The target was a TIGR02453 family protein from Actinomycetes, and the binder was a 63-residue minibinder.

Target sequence: MSFEGFPVAALDFYDDLEMDNTKSFWEANKAVHAESVAAPMKALATLVEPEFGSMKVFRPYRDVRFAKDKTPYKTHQGAFVGVAPATGWYVELSARGVRTGAGFYDADAARLAAFRDAIVDDRTGQQLRRILAKIERAGFEVSGDQLKTAPRGYDKEHHRIGLLRHKQLFAGRLIGFEPVIHTASVGDVIRDDWRTLKPLVDWLARLDPA

Starting binder sequence: MTDLQKKIKRYLYSQLGDYDKALKYIKEFKKLPEEEFKKEMKKVFEKYGIEADFDSEEFLRMR

A model of the two together, with the target as the first chain:
């Protein structure tokens, strides 16, 4: 039950999967994934729940119907604590190590419109800009899929046009494969990162008035 | 990947800060016999000014 970090075997699993992303590799190695990836993520879920809420550990399968890359398995293990539709905290394990983040994913049209209207408003739009600036100074990178042009119905010359183009808004950082990730202490690092990201999560969560 | 290849990749990544580049070099040479693989990776390390002795006990104990 206690979270003790991610074993080196988890990194080795994803290194090997990247070289042989096949059903046969997966079937031969799924016990390693269960023990070294899934179990630590479930233990992390228990650790974070009192402060942040219920964490969902994502499925390992890729949807390849519309992808150029037809490999069947994700080369990462993601997990997400949701506090509003498509909004919350994120943690990920892969061959690159551990990554933390928070954001706004897969928003339906109504939430995306609310997001953009809040950006247009000077008070809430300035709040977001300040939040993101503080998060960037703390070492997080702001990202997310964007439109190439202004969203329909919005001024392409708006002061915050760069934010308006976002279809997703994510702030994250790479803890990497520093020795701490193999210890219980990475649970403290993850929670500190999530606390730093809380103003962004709160700003996004207020877009859901119901 | 062999254990040595994983160690070399992780070290190269840590020195470059560029995971995709490190992975690309590993993929380019991964099918070579081990001594030839080391030789090619030493050239890559020299290109970027990175010092490492892949045969040293210190390096082999990484991770």

The site on the target included a helical stretch with the acidic residues Asp12, Asp15, Asp16 and Glu18 and the nonpolar residues Val8, Leu11 and Met19. It also took in Leu174 on a strand and Ala95, Arg96 and Phe177 in loops. The starting binder faced this surface with its first two helices and nearby loop residues.

Binding was never measured, and every structure and outcome described here is a computed prediction. Each round made one or more replacements in the baseline, meaning the best design up to that point, and was judged against it.

## Round 1: Ser14 to Thr

Changing Ser14 to Thr in the binder's first helix gave a predicted gain. Serine had made no consistent contact with the target, whereas threonine grazed the target's Phe177. Its extra methyl group may have added a little nonpolar contact with the ring. The gain came even though the binder's Asp3 now lay near the target's Asp12, a normally unfavorable meeting of like charges. Thr14 was carried forward.

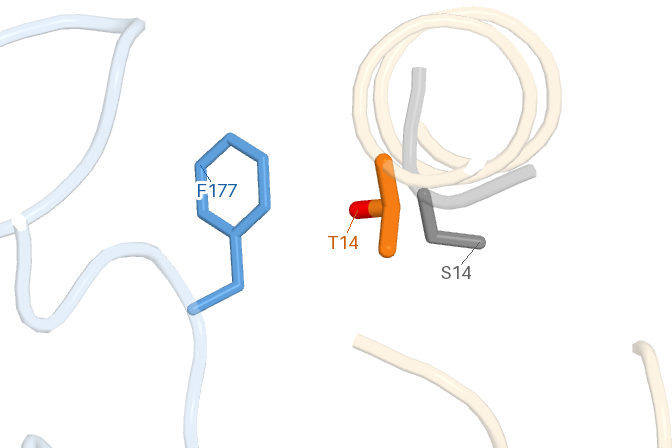
Ser14 to Thr, with the old side chain in gray, the new one in orange and the target's Phe177 in blue. Dashes in these pictures mark polar contacts in a single prediction; the discussion ignores those that don't recur across predictions.

## Round 2: Arg10 to Ile

Computed binding went down sharply with Arg10 to Ile, in the first helix. The arginine had formed salt bridges with the target's Asp12 and Asp15 while resting against Phe177. The variant could not be placed reliably on the target, so its contacts were unknown. Isoleucine is short, branched and uncharged, and the missing salt bridges were a likely cause of the loss. The baseline kept Arg10.

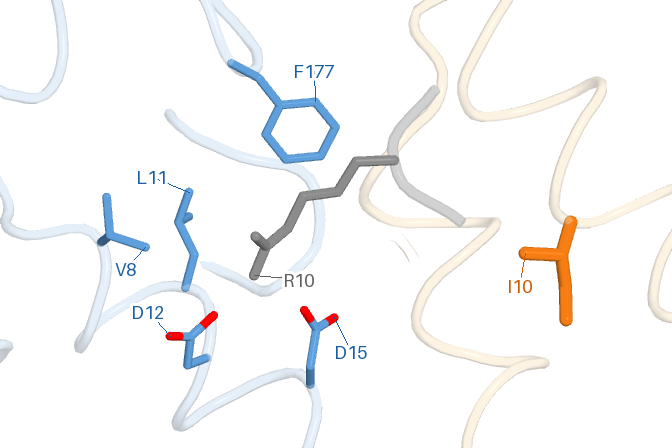
Arg10 to Ile, superimposed on the baseline pose, with target residues Val8, Leu11, Asp12, Asp15 and Phe177.

## Round 3: Thr14 to Trp

The replacement of Thr14 to Trp underperformed in silico. Threonine had made only light contact with the target's Phe177, and with tryptophan the binder's position became uncertain. Although aromatic rings can pack well together, the indole may have been too bulky for a position that had accommodated serine and threonine. Thr14 stayed.

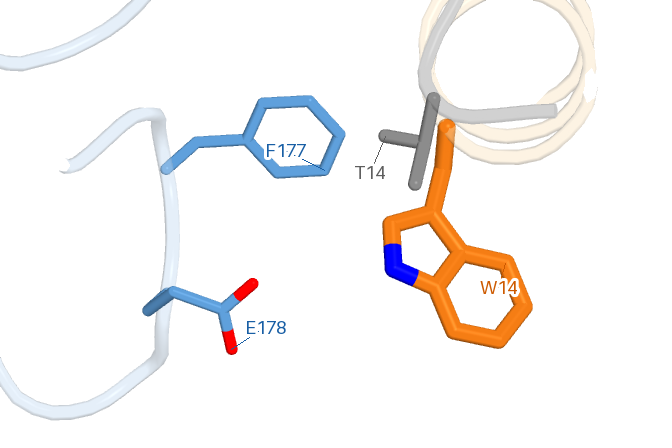
Thr14 to Trp, shown with the target's Phe177 and Glu178.

## Round 4: Leu23 to Phe

Leu23 to Phe, in the binder's second helix, left computed binding essentially unchanged. Leucine had only brushed the target's Glu18 and Met19, and the larger phenylalanine lay more fully against both. The contacts did not explain why this closer packing brought no benefit. The baseline retained Leu23.

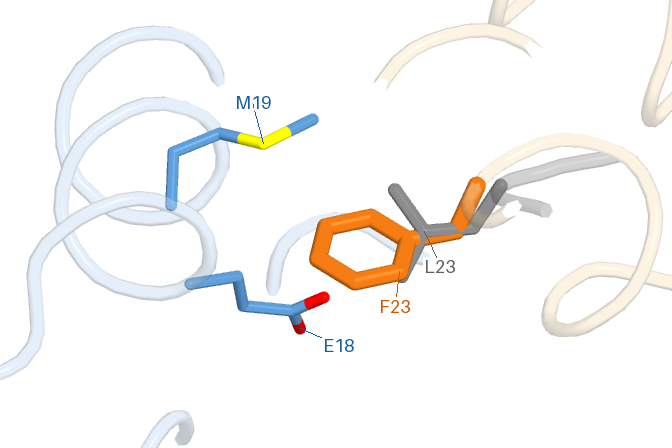
Leu23 to Phe, shown with the target's Glu18 and Met19.

## Round 5: Lys9 to Tyr

The variant carrying Lys9 to Tyr was far inferior by the score. From the first helix, the lysine had formed a salt bridge with the target's Asp15, and no dependable bound arrangement emerged once it was replaced. Tyrosine can donate a hydrogen bond but has no positive charge, which probably made it a poor partner for this acidic surface. The replacement was dropped.

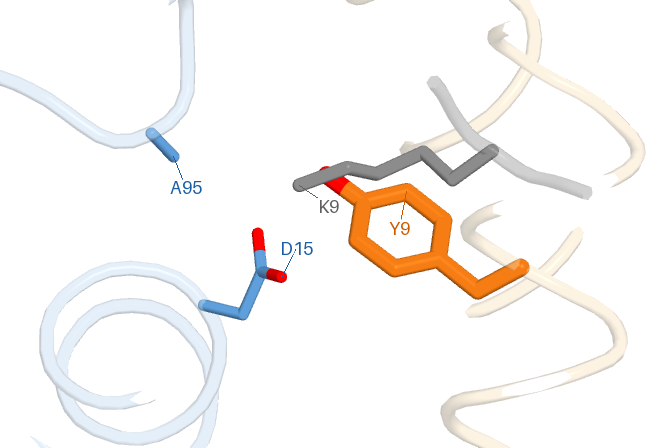
Lys9 to Tyr, with target residues Asp15 and Ala95.

## Round 6: Met1 to Lys

A predicted loss followed from Met1 to Lys at the binder's N-terminus. Methionine had lain against the target's Asp15 and Met19 and made a backbone hydrogen bond to Asp16. The lysine variant had no well-defined placement. A positive charge near the acidic helix was thus not enough, perhaps because methionine's nonpolar side chain better suited the target's Met19. Met1 was kept.

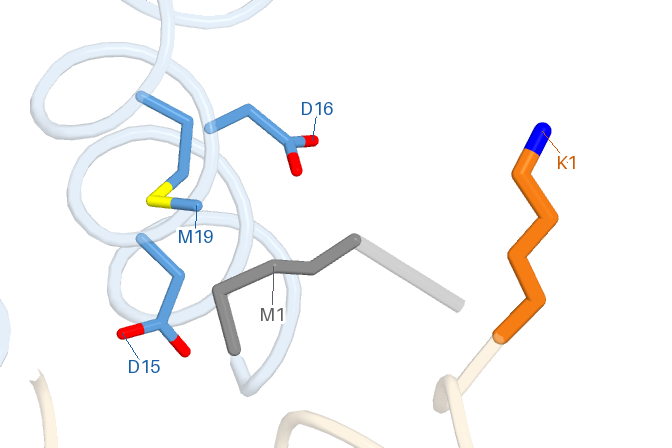
Met1 to Lys, superimposed on the baseline pose, with the target's Asp15, Asp16 and Met19.

## Round 7: Arg10 to Met

Arg10 to Met underperformed the baseline by a wide margin in silico. The arginine's salt bridges to the target's Asp12 and Asp15, and its packing against Phe177, gave way to a complex too uncertain to interpret. Methionine is long and flexible, yet it incurred a large loss as isoleucine had. This suggested that a nonpolar chain could not stand in for the charged guanidinium group. Arg10 remained.

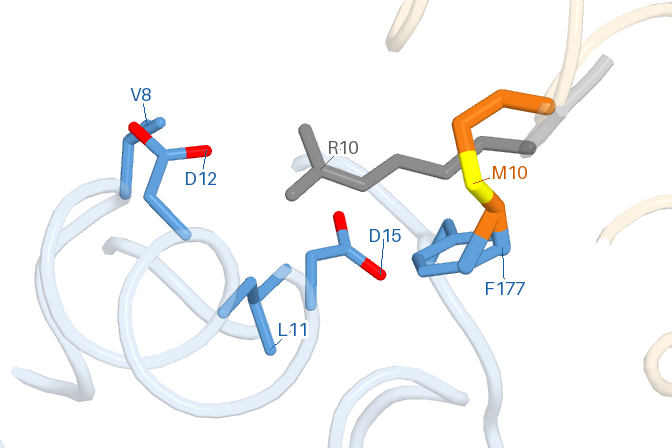
Arg10 to Met, with target residues Val8, Leu11, Asp12, Asp15 and Phe177.

## Round 8: Tyr19 to Phe and Leu23 to Ile

Computed binding went down when Tyr19 to Phe and Leu23 to Ile were made together in the second helix. The binder's Tyr19 had hydrogen-bonded to the target's Glu18 and packed against Glu18, Ala95 and Arg96, while Leu23 had lightly touched the target's Glu18 and Met19. The variant could not be positioned with confidence. Removing the tyrosine hydroxyl may have mattered, as may placing a beta-branched residue in a helix, but the effects could not be separated. Neither replacement was adopted.

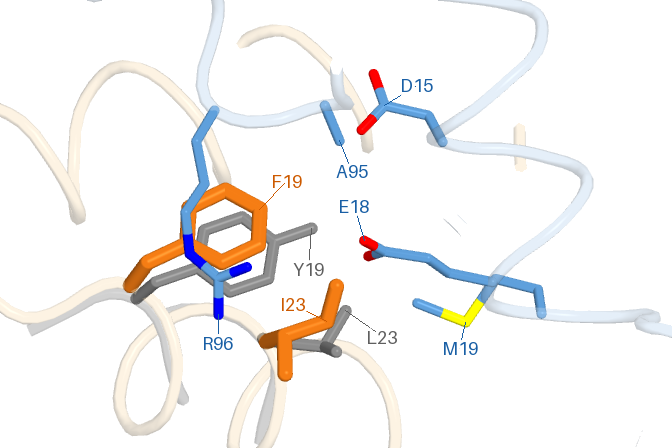
Tyr19 to Phe and Leu23 to Ile, with the target's Asp15, Glu18, Met19, Ala95 and Arg96.

## Round 9: Lys6 to Tyr

Lys6 to Tyr, in the first helix, produced a large predicted loss. The lysine had run alongside the target's Asp12 and Asp15 and formed a salt bridge with Asp16. With tyrosine, the prediction did not settle on a binding mode. A bulky neutral ring was presumably ill suited to a position surrounded by carboxylates, and the baseline kept Lys6.

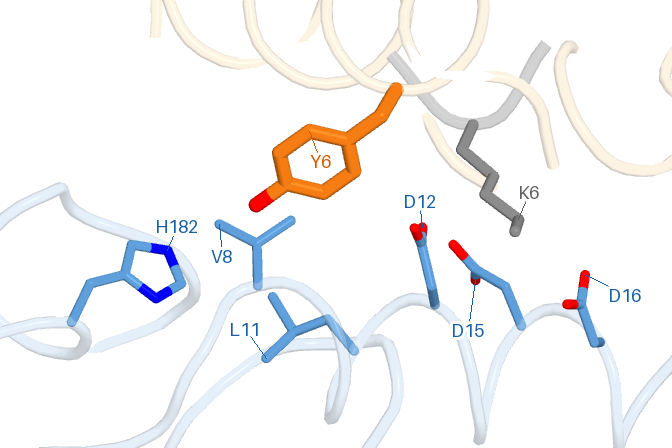
Lys6 to Tyr, with target residues including Asp12, Asp15 and Asp16.

## Round 10: Lys9 to Gln and Arg10 to Val

The combination of Lys9 to Gln and Arg10 to Val was markedly inferior by the score. It removed the charges that had linked Lys9 to the target's Asp15 and Arg10 to the target's Asp12 and Asp15, and no trustworthy complex was obtained. The loss could not be divided between the replacements, although it agreed with the earlier results for neutral residues at either position. Both were discarded.

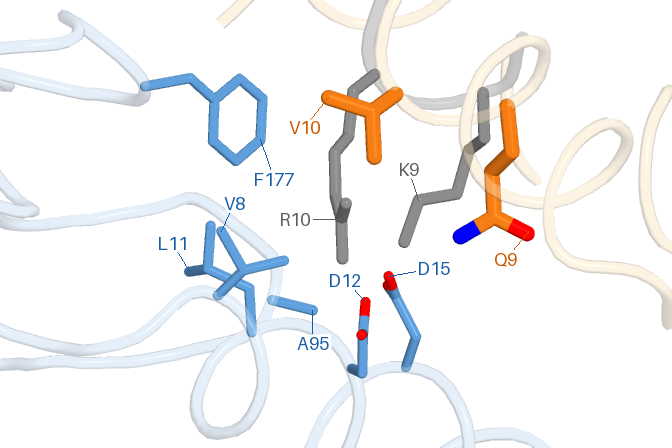
Lys9 to Gln and Arg10 to Val, superimposed on the baseline pose, with target residues including Asp12, Asp15 and Phe177.

## Round 11: Lys9 to Tyr and Arg10 to His

With Lys9 to Tyr and Arg10 to His, computed binding fell steeply. The baseline's salt bridges from these positions to the target's Asp12 and Asp15 were exchanged for an unresolved interface. Histidine is shorter than arginine and mostly uncharged at neutral pH, so it was unlikely to fill the same role. Its own effect was unclear, however, because Lys9 to Tyr alone had already caused a large loss. The baseline was unchanged.

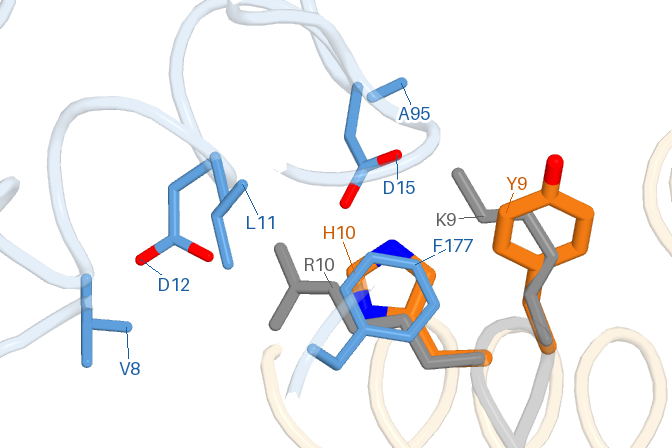
Lys9 to Tyr and Arg10 to His, superimposed on the baseline pose, with target residues including Asp12, Asp15 and Phe177.

## Round 12: Tyr13 to Ile

Tyr13 to Ile, in the first helix, was inferior by the score. In the baseline, the tyrosine had rested against the target's Arg96 and Phe177. Isoleucine preserved the contact with Phe177 but no longer reached Arg96. The longer, flatter aromatic side chain appeared better able to span these loop residues, and Tyr13 was retained.

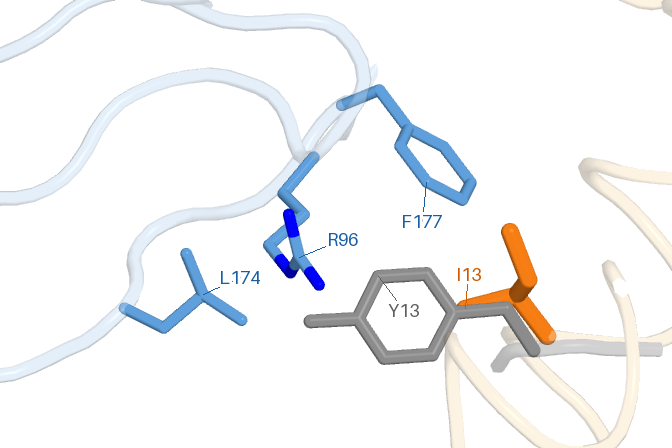
Tyr13 to Ile, with the target's Arg96, Leu174 and Phe177.

## Round 13: Arg63 to Phe

Arg63 to Phe, at the binder's C-terminus, far outperformed the baseline in silico. Arginine had lain against the target's Val8 and His182, whereas phenylalanine settled against Phe177. The new ring probably extended the nonpolar packing around that target residue, which the binder's Arg10 and Tyr13 already contacted. The backbone hydrogen bond from the binder's Met1 to the target's Asp16 disappeared, but this did not prevent the gain. The variant, carrying Thr14 and Phe63, became the baseline.

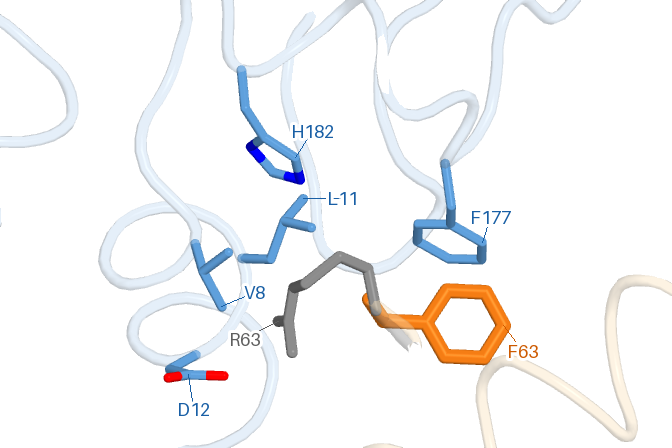
Arg63 to Phe, with target residues Val8, Leu11, Asp12, Phe177 and His182.

## Round 14: Tyr19 to His and Ile26 to Met

Computed binding went up when Tyr19 to His and Ile26 to Met were combined in the second helix. His19 kept the hydrogen bond to the target's Glu18 and the packing against Ala95 and Arg96, though it lacked tyrosine's packing against Glu18. Ile26 had had no persistent partner on the target, while the longer Met26 reached the target's Met19. Elsewhere, the binder's Leu23 packed against the target's Glu18, and Met1 regained its backbone hydrogen bond to the target's Asp16.

Added nonpolar contact alongside a preserved hydrogen bond was a plausible explanation, but neither replacement was tested alone. Both were carried forward.

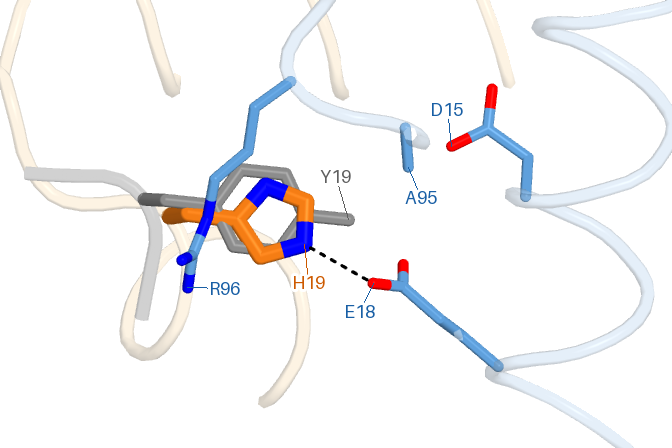
Tyr19 to His, with the target's Asp15, Glu18, Ala95 and Arg96.

## Round 15: Asp20 to Met

Asp20 to Met, in the second helix, brought a large predicted loss. The aspartate had formed a salt bridge with the target's Arg96, and methionine found no lasting contact in its place. Charge pairing therefore seemed to matter here too, with the binder supplying the negative partner. Asp20 stayed in the baseline.

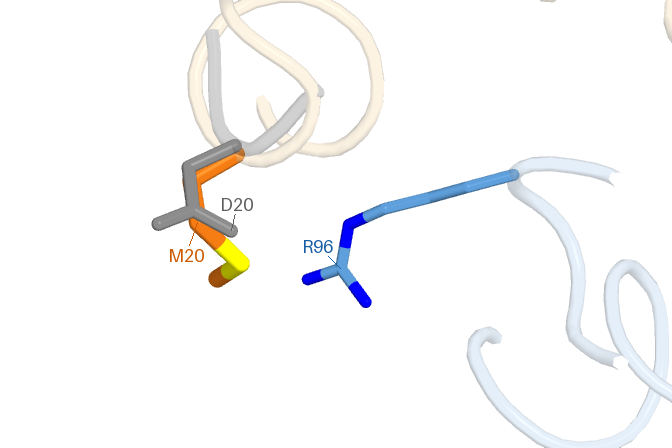
Asp20 to Met, shown with the target's Arg96.

## Round 16: Met1 to His

The N-terminal replacement Met1 to His underperformed in silico. Histidine still touched the target's Met19 but lost methionine's packing against Asp15 and its backbone hydrogen bond to Asp16. The binder's Met26 also lost contact with the target's Met19. Together with the lysine result, this suggested that a flexible, nonpolar side chain fitted the position better than a polar one. Met1 was retained.

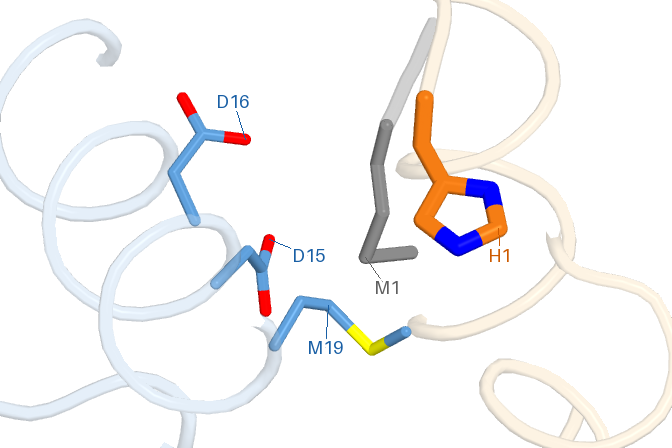
Met1 to His, with target residues Asp15, Asp16 and Met19.

## Round 17: Lys9 to Ile

Lys9 to Ile sent computed binding down sharply. In this baseline, the lysine had formed salt bridges with the target's Asp15 and Glu18, and the isoleucine variant could not be assigned a reliable position. As with tyrosine, the simplest interpretation was that a neutral side chain could not complement these acids. The replacement was not adopted.

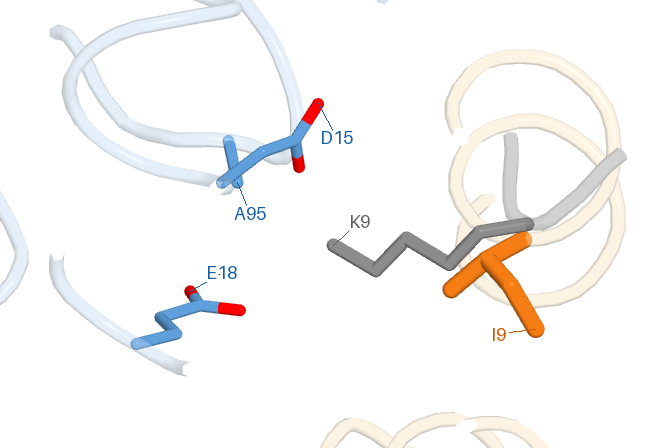
Lys9 to Ile, with the target's Asp15, Glu18 and Ala95.

## Final design and predicted preferences of the target

The best design was that of round 14, which was far superior to the starting binder by the score and had a confidently predicted interface. It carried Ser14 to Thr, Tyr19 to His, Ile26 to Met and Arg63 to Phe.

Final binder sequence: MTDLQKKIKRYLYTQLGDHDKALKYMKEFKKLPEEEFKKEMKKVFEKYGIEADFDSEEFLRMF

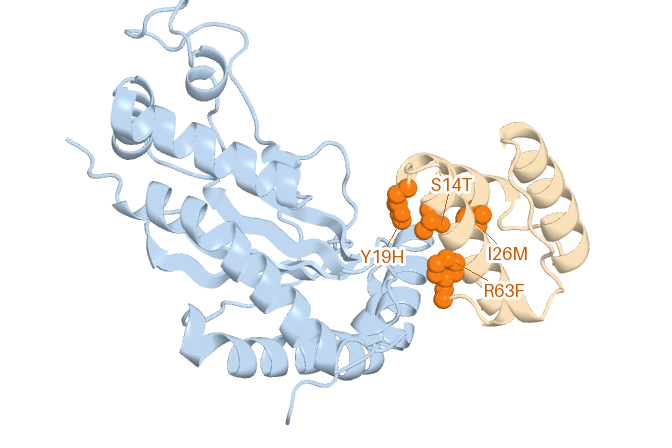
The whole final complex, with the target in pale blue, the binder in pale orange and the side chains that differ from the start as orange spheres.

The predictions consistently favored matching the target's charges. Long, positive side chains at binder positions 6, 9 and 10 paired with the target's Asp12, Asp15, Asp16 and Glu18, and an acidic residue at position 20 paired with the target's Arg96. Every variant that neutralized one of these positions suffered a large predicted loss, although none tested a different residue of the same charge.

Around the target's Phe177, the predictions favored aromatic residues at binder positions 13 and 63 and a small threonine at 14, with Phe63 giving the only large gain in a single round. Near the target's Met19, they favored methionine at binder position 1. They also favored Met26 in combination with His19, which retained a ring able to hydrogen-bond to the target's Glu18.

The predictions argued against neutral residues at the salt-bridging positions, lysine or histidine at position 1, isoleucine at 13, tryptophan at 14, and Phe19 combined with Ile23. Extra bulk at position 23 made no appreciable difference. Overall, they favored a binder that kept its charge pairs intact while adding well-fitted nonpolar contact around the target's Phe177 and, less certainly, its Met19.